# A helical minibinder against a bacterial DUF1844 domain

The surface covered by the binder comprised a helical face of a bacterial DUF1844 domain-containing protein, the proline-containing loops on either side, and the edge of another helix. The binder, an 84-residue miniprotein, met it with its first and third helices.

Target sequence: MAEEKDTTAAESSSGKKSDAQMAKDYEAAGKEAESVPLPKIDFSMFIFSLNSSVLVHLGILDDPATGEKTKNLAAAKQTIDILGMLEEKTRGNLTDQERDMLKHILYDLRMIYVKEVG

Starting binder: DDDIKDDLRKRAKEVVKDLKDMLKPLMKAVEDDEDKKEVIKEMEDMLDDVEEVLKDPDATYLELLSVIHDIFTAIRKVLLILAQ

Binder helix 1 ran past the target's Phe48, Met45 and Asp42 to the loop around Pro39. Helix 3 stretched from that loop, across Ser49 and Ser52, to the loop bearing Leu61 and Pro64.

All structures and effects on binding were computational predictions, not measurements. Each variant was compared with its parent, the best design up to that point.

## 1. V15R+M22F+I68Y+H69F

What V15R+M22F+I68Y+H69F did was sharply reduce predicted binding. In the parent, the binder's Val15 and Ile68 flanked target Met45, while Met22 and His69 reached opposite loops. The variant could not be placed reliably. Added bulk and charge may have disrupted the fit, but no substitution could be singled out.

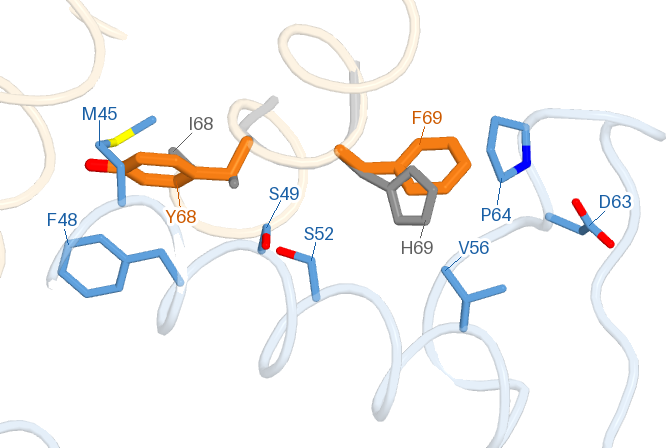
H69F and I68Y, laid onto the parent's pose near target Met45, Phe48, Ser52 and Pro64, with old side chains gray, new ones orange and target residues blue. Here and below, any dashes link polar atoms that lie close in one sampled model; a bond that most other predictions lack is treated as absent in the text.

## 2. L8A+L19K+F72V+I75F

The predicted affinity of L8A+L19K+F72V+I75F sank far below the parent's. The binder's Leu8 had met target Phe48, Leu19 and Ile75 had met Pro39, and Phe72 had covered Ile41, Met45 and Ser49. With these nonpolar contacts altered together, no dependable binding arrangement emerged.

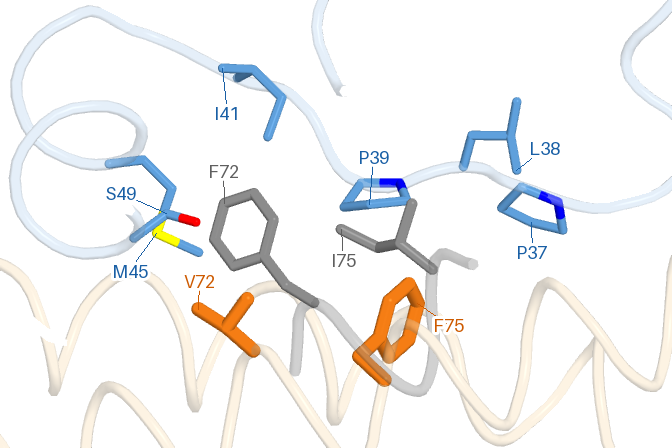
F72V and I75F near target Pro39, Ile41, Met45 and Ser49.

## 3. L62Y+I68F+H69L+I75V

For L62Y+I68F+H69L+I75V, the computed result was a large loss in binding. The substitutions spanned binder helix 3, from Leu62 beside target Ile60 to Ile75 beside Pro39. The complex was again too uncertain to interpret, although every new side chain was largely hydrophobic.

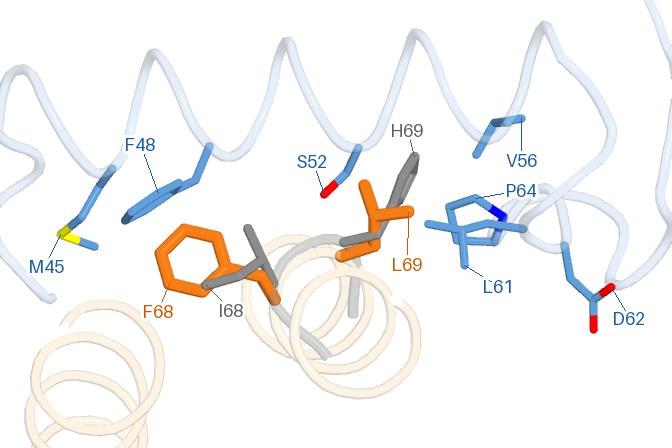
H69L and I68F near target Met45, Phe48, Ser52 and Pro64.

## 4. I75V

I75V alone was computed to bind more weakly. The binder's isoleucine had rested against target Pro39, whereas valine, one carbon shorter, only grazed it. Some distant contacts also shifted. The extra reach of isoleucine probably helped to seat the proline ring.

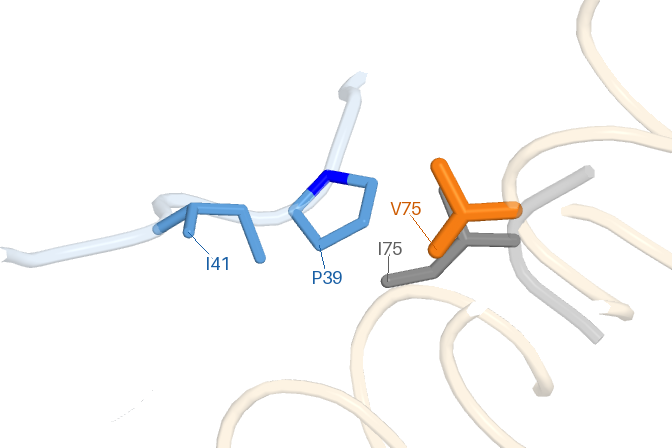
I75V beside target Pro39 and Ile41.

## 5. R11K

R11K left predicted binding essentially as it was, and was not retained. Lysine on binder helix 1 preserved arginine's salt bridge to target Asp42 and its contacts with Ser44 and Met45. An added hydrogen bond to Ser44 brought no evident benefit.

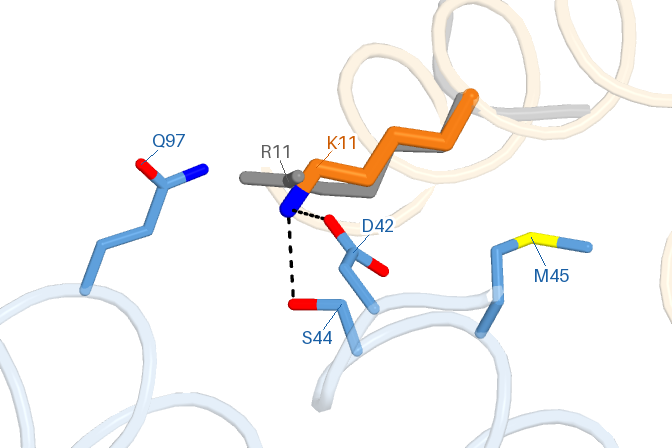
R11K beside target Asp42, Ser44 and Met45.

## 6. D1T+A12Y+L65A+F72W

The modelled affinity of D1T+A12Y+L65A+F72W fell below the parent's. The binder's Ala65 touched target Phe48 but gave up leucine's contacts with Asn51 and Leu55. Trp72 exchanged target Met45 for Phe46, while Tyr12 engaged Met45 and hydrogen-bonded to its backbone. Thr1 made no lasting contact. The lost packing may have outweighed these additions.

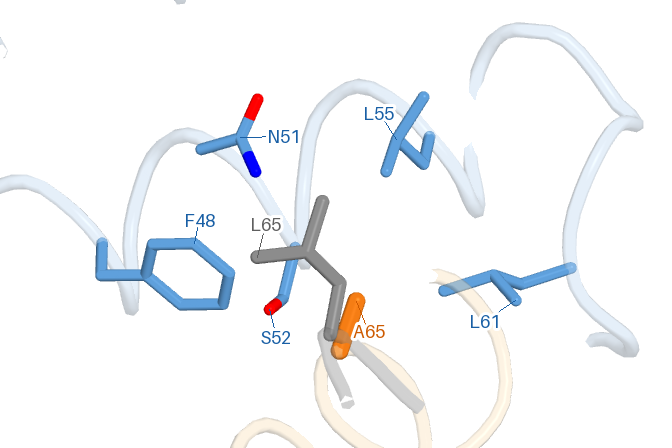
L65A among target Phe48, Asn51, Ser52 and Leu55.

## 7. D18W

For D18W, the prediction was a large loss in binding. The binder's Asp18 had lain against target Pro39, and with tryptophan there the complex could not be modelled with confidence. The indole ring may have been too bulky, or a carboxylate may have been preferable beside target Lys40.

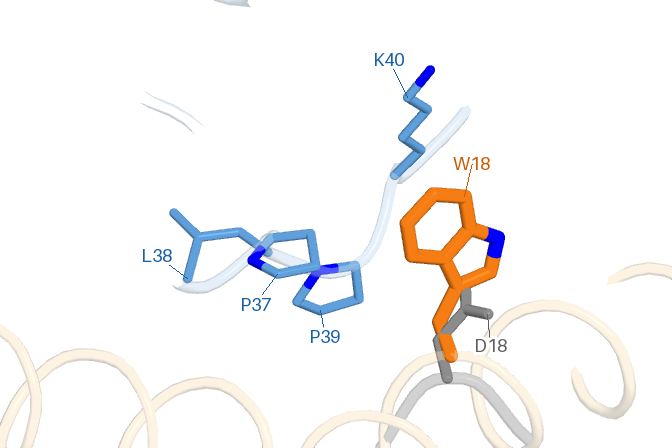
D18W beside target Pro39 and Lys40.

## 8. I4S+L8F+S66A+H69F

Weaker binding was computed for I4S+L8F+S66A+H69F. The binder's new phenylalanines kept their predecessors' partners: target Phe48 for position 8, and Ser52, Val56 and Pro64 for position 69. Ser4, however, largely withdrew from target Phe48 and His104, as did Ala66 from Leu61. The binder's Ile68 and Phe72 lost Phe48 and Met45, respectively, suggesting a looser central fit.

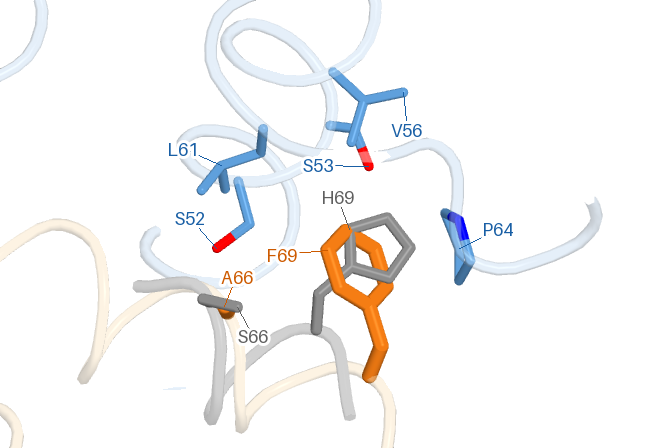
H69F and S66A near target Ser52, Val56, Leu61 and Pro64.

## 9. R11T

R11T made little difference to predicted binding, and the parent was kept. The binder's threonine replaced the salt bridge to target Asp42 with a hydrogen bond, and lay against Met45 and Phe48. A positive charge therefore appeared dispensable here.

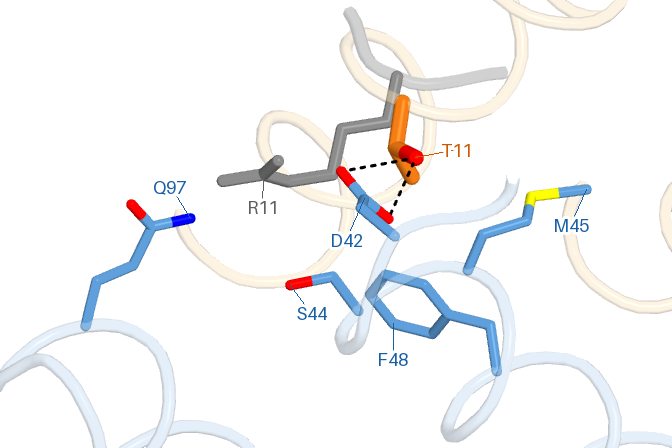
R11T beside target Asp42, Met45 and Phe48.

## 10. D18L

The expected affinity of D18L dropped below the parent's. The binder's leucine still touched target Pro39, so the local contacts did not explain the decline. Taken with D18W, the result suggested that this position preferred a small polar or acidic group to a hydrophobic one.

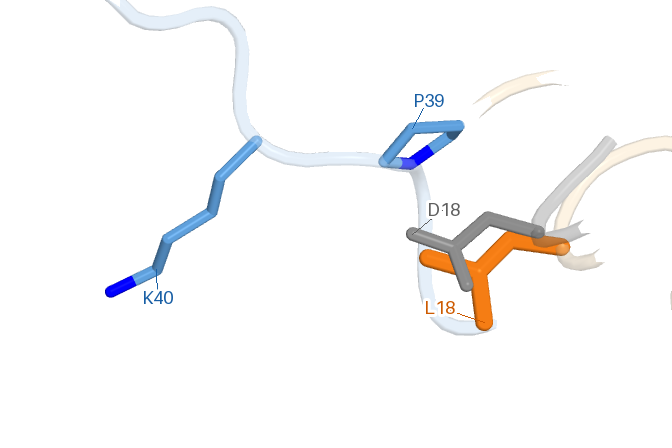
D18L beside target Pro39 and Lys40.

## 11. S66N+H69A+V78G+L82H

For S66N+H69A+V78G+L82H, the computed result was a large gain in binding, and this variant became the parent. The binder's Asn66 maintained contact with target Leu61, while Ala69 only brushed Ser52 and Pro64, which histidine had lain against. Gly78 gave up a marginal contact with target Leu38, and His82 engaged Val36 more fully than leucine had.

The binder's Asp18 also gained a hydrogen bond to the backbone of target Lys40. Less bulk at position 69 may have let the helix settle, but no variant isolated any of these substitutions.

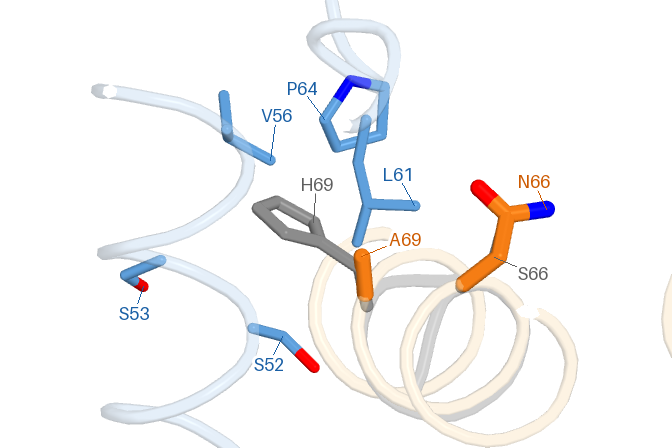
H69A and S66N near target Ser52, Val56, Leu61 and Pro64.

## 12. L19I+D21N+M22L+I75Y

Much weaker binding was computed for L19I+D21N+M22L+I75Y. The binder's Ile19 and Tyr75 still met target Pro39, but Leu22 and Asn21 no longer reached Pro37. The hydrogen bond from binder Asp18 to target Lys40 disappeared, as did contacts of binder Arg11 and Ala12 with Met45. Reshaping the cradle around the loop may have displaced helix 1.

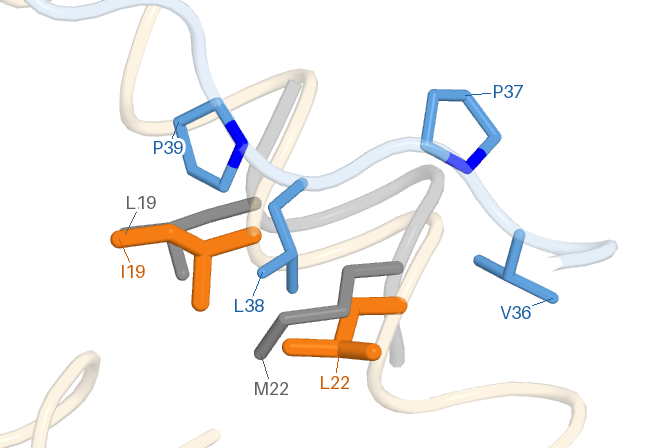
M22L and L19I along target Val36, Pro37, Leu38 and Pro39.

## 13. F72L

F72L greatly reduced predicted binding. The binder's phenylalanine had spanned target Ile41, Met45 and Ser49, whereas leucine retained only Ser49. The broad ring apparently filled a hydrophobic site that the smaller side chain could not.

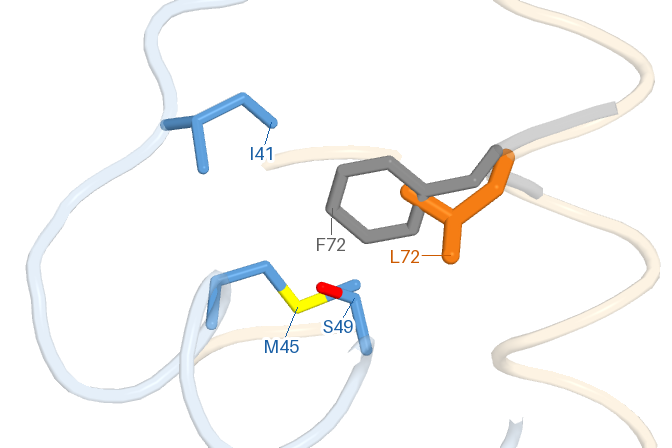
F72L beside target Ile41, Met45 and Ser49.

## 14. L8E

The modelled affinity of L8E fell far below the parent's, and its position on the target became uncertain. The binder's Leu8 had rested against target Phe48. Glutamate there would probably pay to shed water without finding a compensating charge.

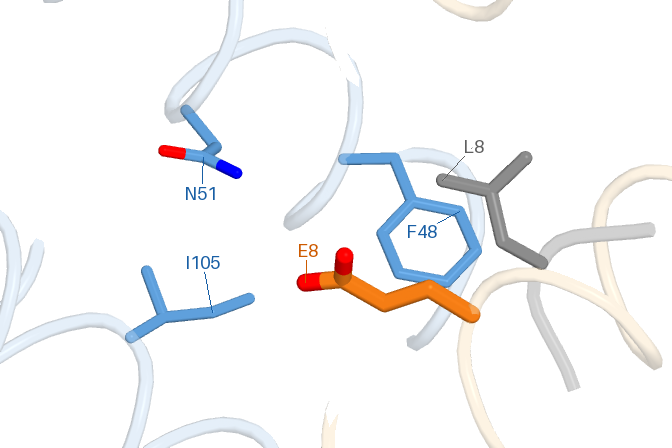
L8E near target Phe48, Asn51 and Ile105.

## 15. T73H

For T73H, the prediction was a gain in binding, and the substitution was carried forward. The binder's threonine had touched target Pro64, and histidine extended the contact to Ala65. Binder Ile68 also engaged target Ser52, and binder Ala69 closed on Pro64. The flat imidazole ring plausibly covered more of this loop.

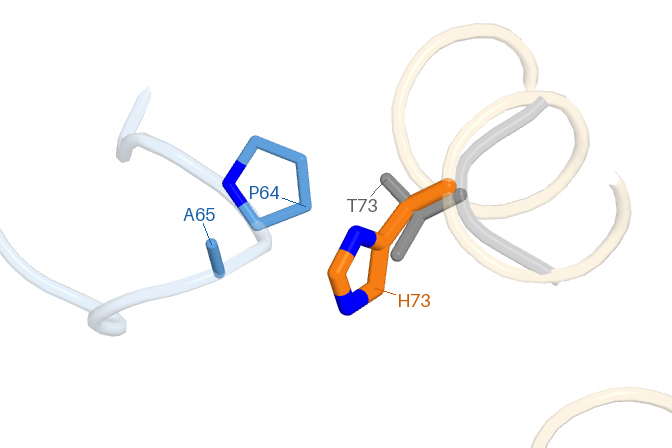
T73H beside target Pro64 and Ala65.

## 16. L65M

Essentially unaltered binding was computed for L65M, which was not retained. The binder's methionine kept leucine's contacts with target Asn51 and Leu55 and the backbone hydrogen bond with Ser52. It also packed against Phe48 and Ser52, without apparent advantage.

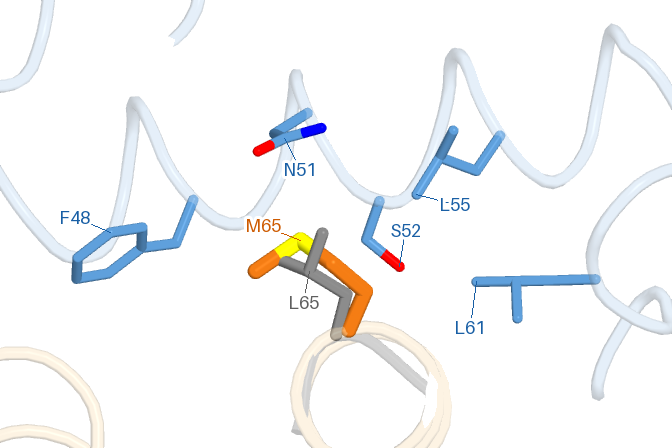
L65M among target Phe48, Asn51, Ser52 and Leu55.

## 17. Y61T

Y61T left predicted binding about where it was, and the parent was kept. The binder's tyrosine had hydrogen-bonded to target Asn51, while threonine made no persistent contact. That bond evidently contributed little, perhaps because water could replace it.

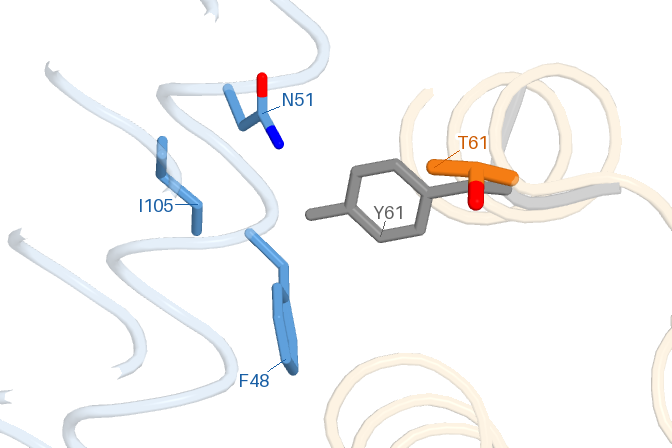
Y61T near target Phe48, Asn51 and Ile105.

## The resulting design

The best design carried S66N+H69A+T73H+V78G+L82H. It was predicted to bind far better than the starting binder, through a confidently modelled interface in which binder His82 also hydrogen-bonded to target Ser35.

Final binder: DDDIKDDLRKRAKEVVKDLKDMLKPLMKAVEDDEDKKEVIKEMEDMLDDVEEVLKDPDATYLELLNVIADIFHAIRKGLLIHAQ

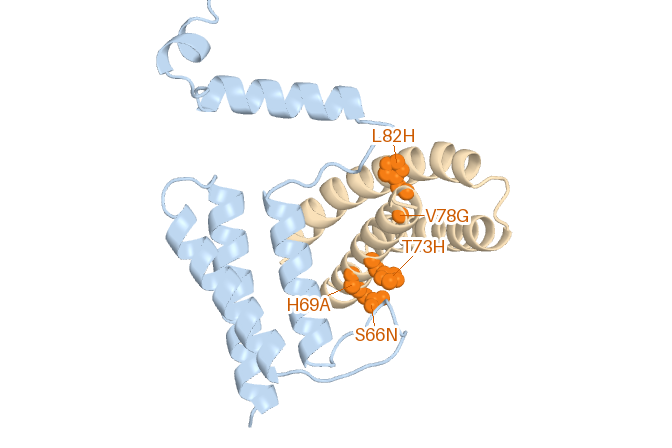
The final complex, with the target pale blue, the binder pale orange and side chains that differ from the start as orange spheres.

## What the target asked of a binder

The predictions favored well-fitted nonpolar side chains at the core: binder Phe72 over target Ile41 and Met45, Leu8 against Phe48, and Ile75 against Pro39. Binder Val15, Leu19, Met22 and Ile68 completed this surface, although they were changed only in combinations. Beside target Pro39 and Lys40, aspartate was the preferred residue at binder position 18.

Toward the target's Pro64 loop, the predictions favored histidine at binder position 73. Asn66, Ala69, Gly78 and His82 were supported only as a set. Position 11 accepted arginine, lysine or threonine, position 65 leucine or methionine, and position 61 tyrosine or threonine.

The changes to avoid were shrinking the binder's Phe72 or Ile75, placing an acid against target Phe48, and making binder position 18 hydrophobic.